# Fitting a nanobody to a PIN-family toxin

A surface that mixes carboxylates, aromatic rings and exposed backbone poses a chemical problem: a binder must cover the nonpolar parts without leaving polar groups short of partners. Here that surface belongs to a putative PIN-family toxin from a toxin-antitoxin system of *Kroppenstedtia eburnea*, and the binder is a nanobody. All structures and effects are computed, not measured by experiment.

Target sequence: MSENQFRVLVDTSALISAMLFRGESRKFLETILEKHRLVLSTFIISETSRVVAKKFPDQLGFWDRQLSQMSFELVYTPEDFSQLDLPQIRDENDLPILASAVISQPDLIVTGDKDFKSPEIQEYFAIYTPGEFLRFFESEE

Starting nanobody: QVQLQESGGGLVQPGGSLRLSCAASGSISDFIRVGWYRQPPGKQREWVATISRRGTIFYADSVKGRFAISRDNAKNTVYLQMNDLKPEDTAVYYCNAVARGYLSWGQGTQVTVSS

Structure prediction before any mutation:
Amino acid sequence: MSENQFRVLVDTSALISAMLFRGESRKFLETILEKHRLVLSTFIISETSRVVAKKFPDQLGFWDRQLSQMSFELVYTPEDFSQLDLPQIRDENDLPILASAVISQPDLIVTGDKDFKSPEIQEYFAIYTPGEFLRFFESEE
Amino acid sequence: QVQLQESGGGLVQPGGSLRLSCAASGSISDFIRVGWYRQPPGKQREWVATISRRGTIFYADSVKGRFAISRDNAKNTVYLQMNDLKPEDTAVYYCNAVARGYLSWGQGTQVTVSS
């Protein structure tokens, strides 16, 4: 039997924070990489790389190297979501992340974005902040 | 913490049907989602189907049209009806349930499709 391994989707801002900044923001990602299965979509990879290139250009080489060394499940995010049954979300800029979750069906989503904590979205997905994720797994360990 | 137990696996011929059950030790009405996964011989565990609290259903492409997930809150049980079974459906089938603050897995039930 598997050791309670989860498939965990990590949103763009949480991924950038974990990979570029050390300490507590990194620890949740390390737990996922060590004990679980990280799920990323093509949108998440493209968007995080775009943000790093624009806002943290001196770290882009480091970013590319870290991403290439990580083990994760890759999911294709289509350009057209119209055939997907997506829950409502206030910020339409979050639709590609939501589509990534609907397509990949992760067990958990780690995000700091409060828009994902709406009742509508929580009917479909278990949503944790990085801090909540750590507390949950430290209790289990 | 709710415990899950799968049943209904067995040996079946290609084209046959089986119904798997995932019985919970407590109420399933608070589960955000219940999923079925399978682990084929020598391969990693893969997602098969999910049913949300609202009753929205998702299937992996490989089983769409052949498998049907459902839930019975009164019996605290989730089902996977498997029709038109193929040799590539041979696997140990697991259910999981996601609730706020924890995730639970069942022990698994073996499905073997062979002539």

Numbering is sequential along each chain and follows no antibody scheme.

## 1. V98L

V98, in the binder's CDR3, grazes target D107, L108 and A126. Carrying V98L, the binder is predicted to bind far worse than the starting design. No reliable pose emerges, but the larger leucine may lack room.

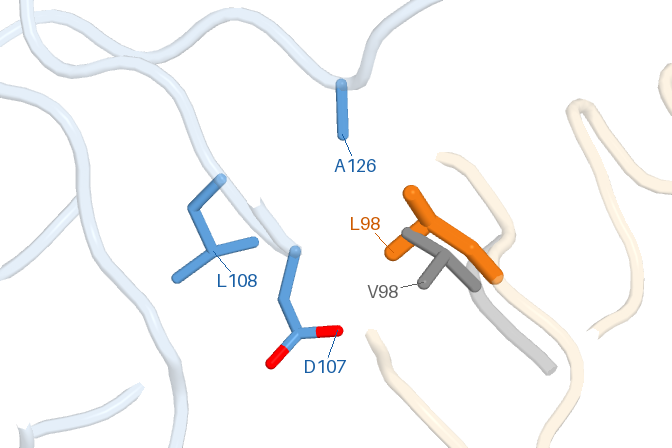
V98L near target D107, L108 and A126, with the old side chain gray, the new one orange and target residues blue. Here and below, any dashes link polar atoms that lie close in one sampled model; the description keeps to bonds found in a majority of the models.

## 2. G101F/Y102M/L103D

In CDR3, the G101 backbone hydrogen-bonds to target Y128, which Y102 only brushes, while L103 rests against target F6 and D107. Predicted binding falls steeply. The mutant cannot be placed with confidence. An aspartate near target D107 could be repelled, but the three effects cannot be separated.

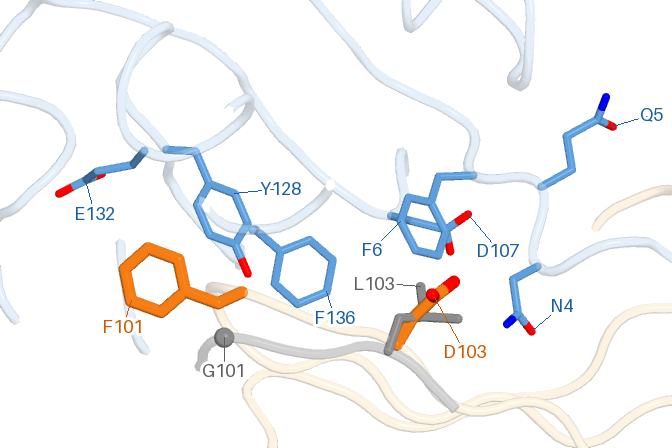
L103D and G101F, overlaid on the earlier pose, near target F6, D107, Y128 and F136.

## 3. R33S/S52N/Y102A

CDR1 residue R33 hydrogen-bonds to target Q105 and the Y124 backbone, and lies against target F125. Binder S52 (CDR2) and Y102 make only glancing contacts. This mutant is predicted to be strongly affinity-lowering. Its pose is uncertain, though losing the arginine's hydrogen bonds is one plausible cause.

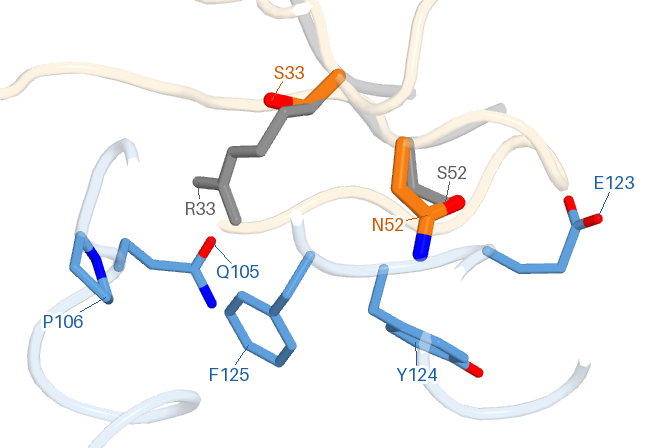
R33S and S52N, overlaid on the earlier pose, near target Q105, E123, Y124 and F125.

## 4. R33A/Y102W

Alanine replaces the arginine that reaches target Q105, Y124 and F125, and tryptophan replaces the tyrosine near target Y128. With both mutations, modelled binding is greatly impaired relative to the start. No dependable pose is found. The parallel with mutant 3 points to binder R33, although both mutants also alter Y102.

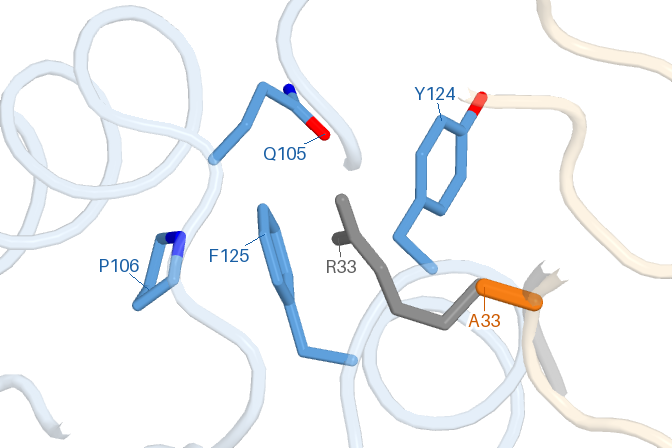
R33A, overlaid on the earlier pose, near target Q105, P106, Y124 and F125.

## 5. L103R

This mutation changes only the CDR3 leucine that contacts target F6 and D107. Predicted binding moves downward. The new contacts are unresolved, but nonpolar packing on target F6 probably matters more than a possible charge pair with D107.

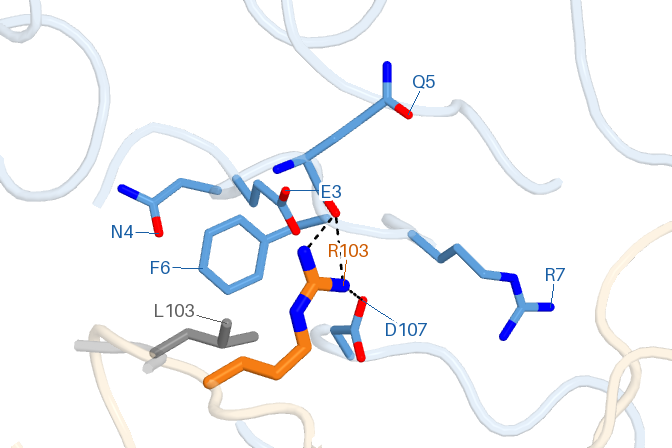
L103R near target N4, F6, R7 and D107.

## 6. F58N

F58, in CDR2, lies against target V102, Q105 and Y124. The mutation is computed to lower affinity sharply. There is no trustworthy pose, but a small polar amide presumably cannot cover this patch as a ring does. The starting sequence remains the best design so far.

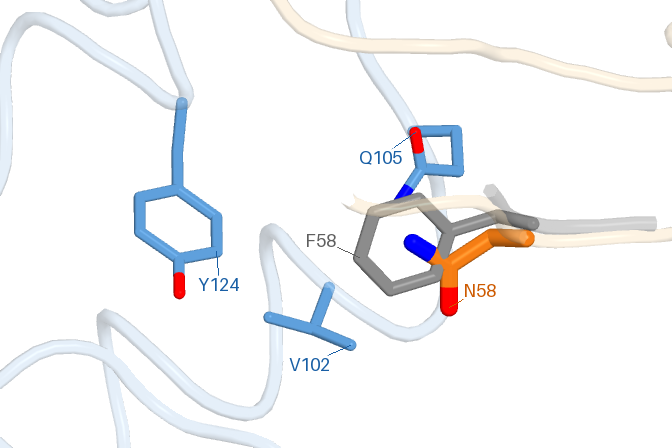
F58N near target V102, Q105 and Y124.

## 7. R54K/T56R

In CDR2, R54 skims target E123 and T56 packs against target Y124. Carrying R54K/T56R, the binder improves in predicted binding, and both mutations are kept.

K54 forms a salt bridge with target E123. R56 forms another with target D85, and both packs against and hydrogen-bonds to Y124, while binder I32 loses contact with target F125. Pairing with two carboxylates probably explains the gain, though neither mutation is tested alone.

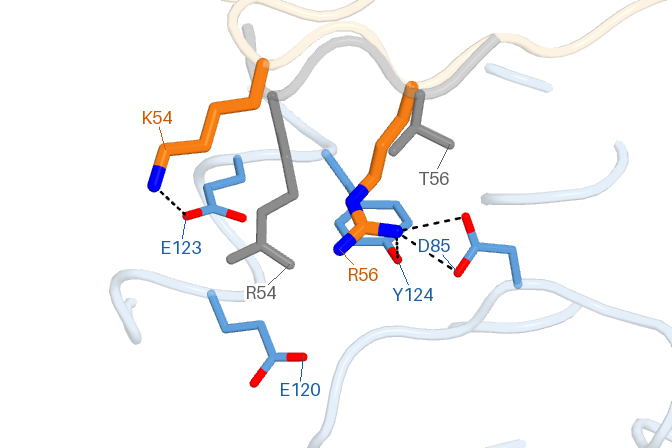
T56R and R54K near target D85, E123 and Y124.

## 8. F58Y

A hydroxyl is added to the binder ring beside target V102, Q105 and Y124. Predicted binding stays about level with the best design so far, so F58 remains. Y58 contacts target V102 and Q105 but not Y124, while binder R33 gains hydrogen bonds to the target backbone and I32 regains target F125. These changes may cancel.

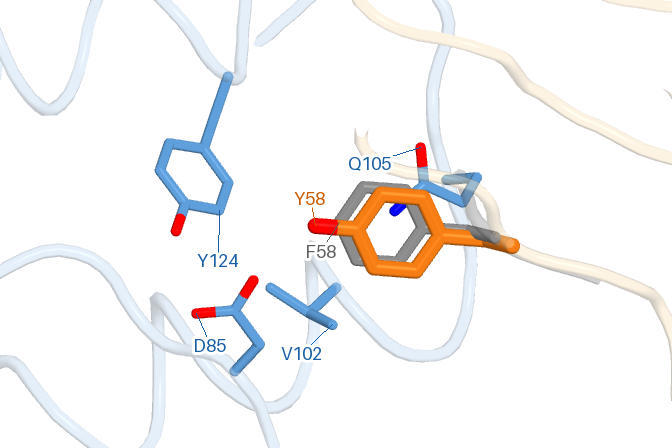
F58Y near target D85, V102, Q105 and Y124.

## 9. N96K

N96, in CDR3, hydrogen-bonds to target D107. The mutant is predicted to be affinity-preserving and is not carried forward. K96 makes a salt bridge with that aspartate, but binder Y37 loses its hydrogen bond to it, so one interaction seems to replace another.

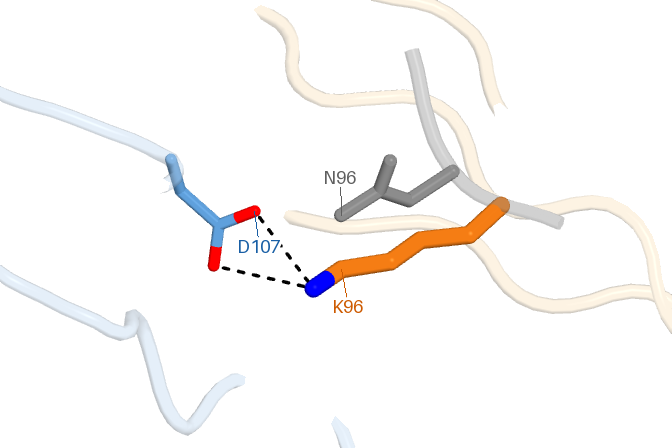
N96K near target D107.

## 10. R100Y

CDR3 residue R100 contacts the target's Y128 and I127 backbone and forms a salt bridge with its E132, but also sits near the positive target K117. With R100Y, the binder is expected to bind better and becomes the best design so far. Y100 packs against target Y128 and F136. Relief of charge repulsion, perhaps aided by this packing, appears to outweigh the lost salt bridge.

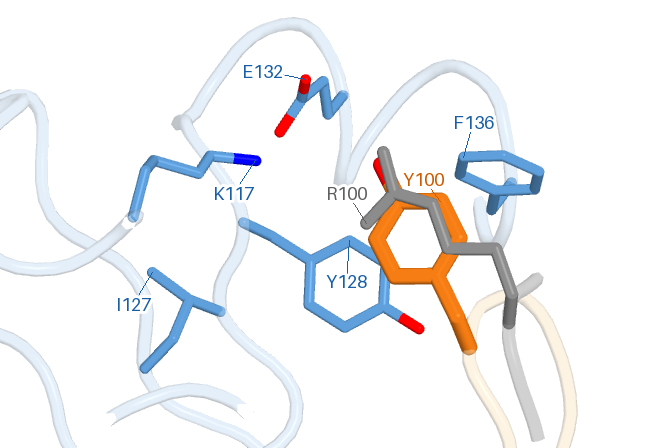
R100Y near target K117, Y128, E132 and F136.

## 11. G101E

Binder G101 has no side chain and meets target Y128 through a backbone hydrogen bond. With glutamate here, predicted binding rises, and the mutation is retained.

E101 trades that bond for packing on target F136, presumably through its methylene groups. Binder R33 and S52 gain hydrogen bonds to the target backbone while framework R45 loses one, so the benefit may partly reflect a wider adjustment.

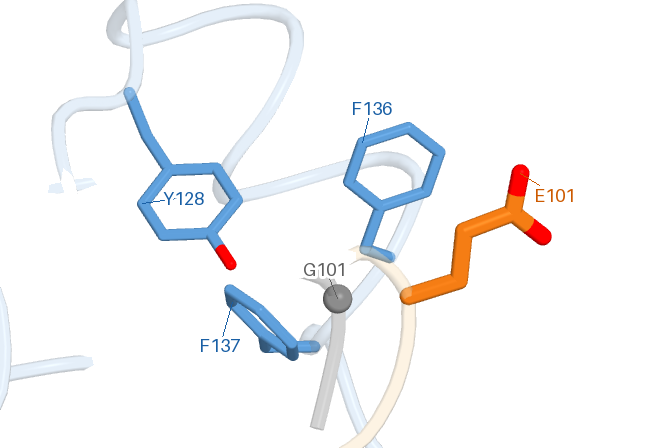
G101E near target Y128, F136 and F137.

## 12. F58W/Y102G/L103F

Binder F58 now contacts target Q105 and Y124, Y102 grazes target F137, and L103 rests on target F6, L108 and F137. The triple mutant is predicted to have far lower affinity and is set aside.

W58 keeps both partners, F103 loses target L108, and G102 makes no lasting contact. Binder N96 and V98 also lose some packing. These modest changes do not fully explain the drop, though glycine may loosen the loop.

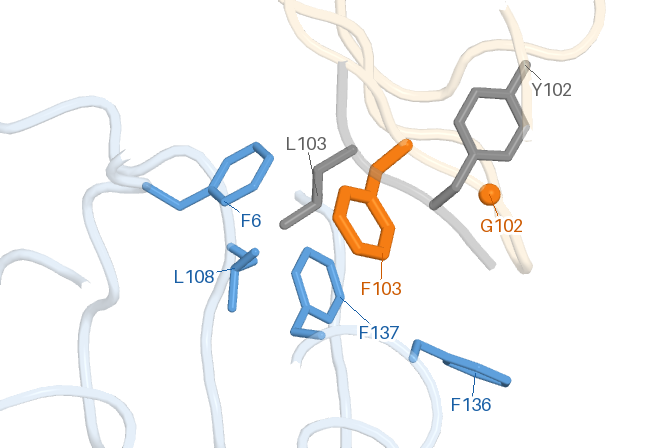
L103F and Y102G near target F6, L108, F136 and F137.

## 13. R56H/V98R

Binder R56 now pairs with target D85 and E123 and contacts Y124, while binder V98 nestles against target D107, L108 and Y128. Carrying both mutations, the binder is severely impaired in predicted binding, and neither is kept. No convincing pose results. Lost salt bridges, crowding at position 98, or both could be responsible.

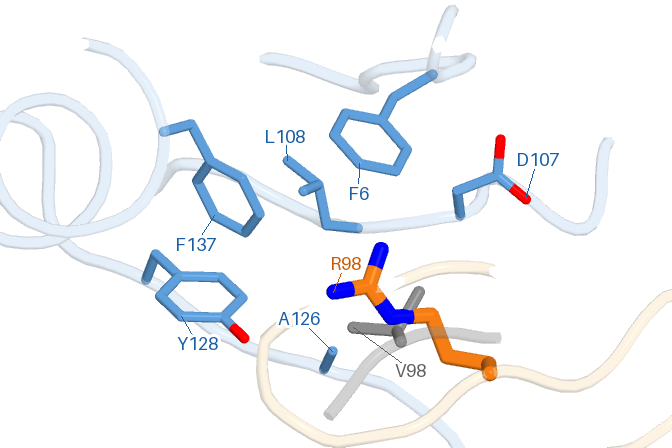
V98R near target D107, L108, A126 and Y128.

## 14. Y100E

Binder Y100 touches target F136, and its backbone hydrogen-bonds to target Y128. Computed binding shows no clear change, so tyrosine stays. E100 keeps the backbone bond without the packing. The ring thus seems dispensable, suggesting that R100Y helps mainly by removing a positive charge.

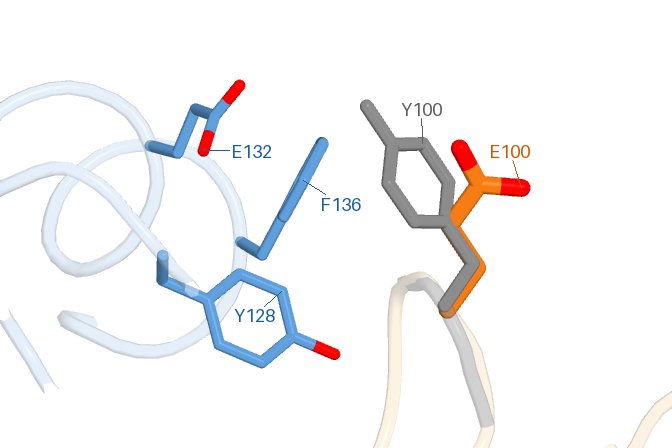
Y100E near target Y128, E132 and F136.

## 15. R33K/V34M/S52T

Binder R33 hydrogen-bonds to target Q105 and the Y124 backbone, its CDR1 neighbor V34 has no stable target contact, and S52 bonds to the backbone of target E123. This mutant is predicted to be affinity-enhancing, and all three mutations are kept.

K33 hydrogen-bonds to the backbone of target P106 and D107, M34 makes no steady contact, and T52 only brushes the target. Binder W47 and T50 gain packing on target S104 and Q105, respectively, while R56 loses its bridge to target E123. The lysine's new bonds may contribute, but the credit belongs to the set.

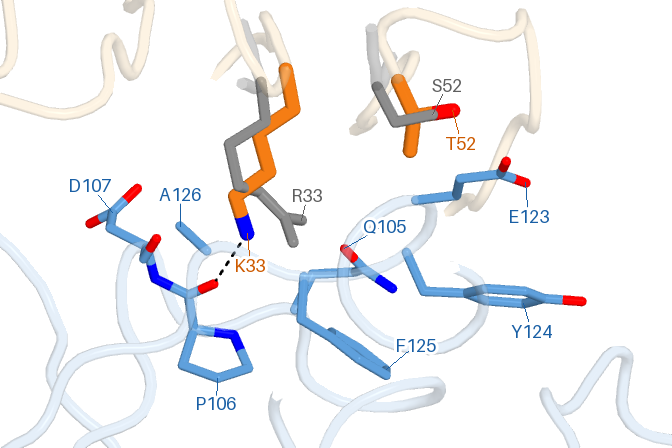
R33K and S52T near target Q105, P106, D107, E123 and Y124.

## What the target wants from a binder

The best design overall carries R33K/V34M/S52T/R54K/T56R/R100Y/G101E. It is predicted to bind far better than the start, with a confidently modelled interface.

Final sequence: QVQLQESGGGLVQPGGSLRLSCAASGSISDFIKMGWYRQPPGKQREWVATITRKGRIFYADSVKGRFAISRDNAKNTVYLQMNDLKPEDTAVYYCNAVAYEYLSWGQGTQVTVSS

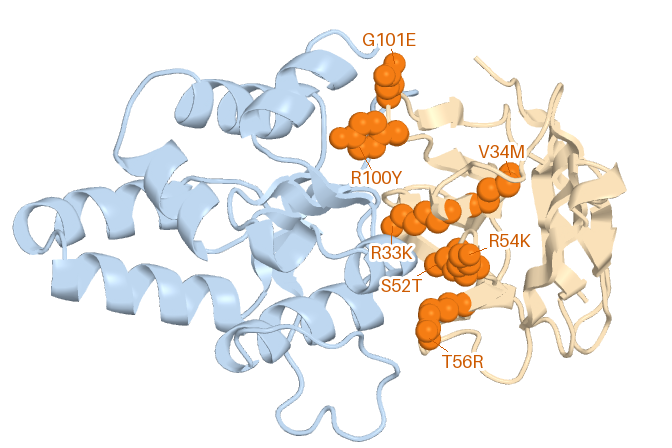
The final complex, with the target pale blue, the binder pale orange and side chains that differ from the start as orange spheres.

The predictions favor positive side chains at binder positions 54 and 56, facing target E123 and D85, and a long, basic hydrogen-bond donor at 33. They also favor phenylalanine or tyrosine at 58 against target V102 and Q105, a compact valine at 98, and leucine at 103 against target F6. Binder Y37 and N96 supply hydrogen bonds to target D107. Near target Y128 and F136, the preference is for backbone hydrogen bonding, tyrosine or glutamate at 100, and glutamate over glycine at 101.

The same predictions argue against extra bulk at 98, a small polar residue at 58, charge at 103 and positive charge at 100. Less certainly, since it is tested only alongside other mutations, they also disfavor a short side chain at 33.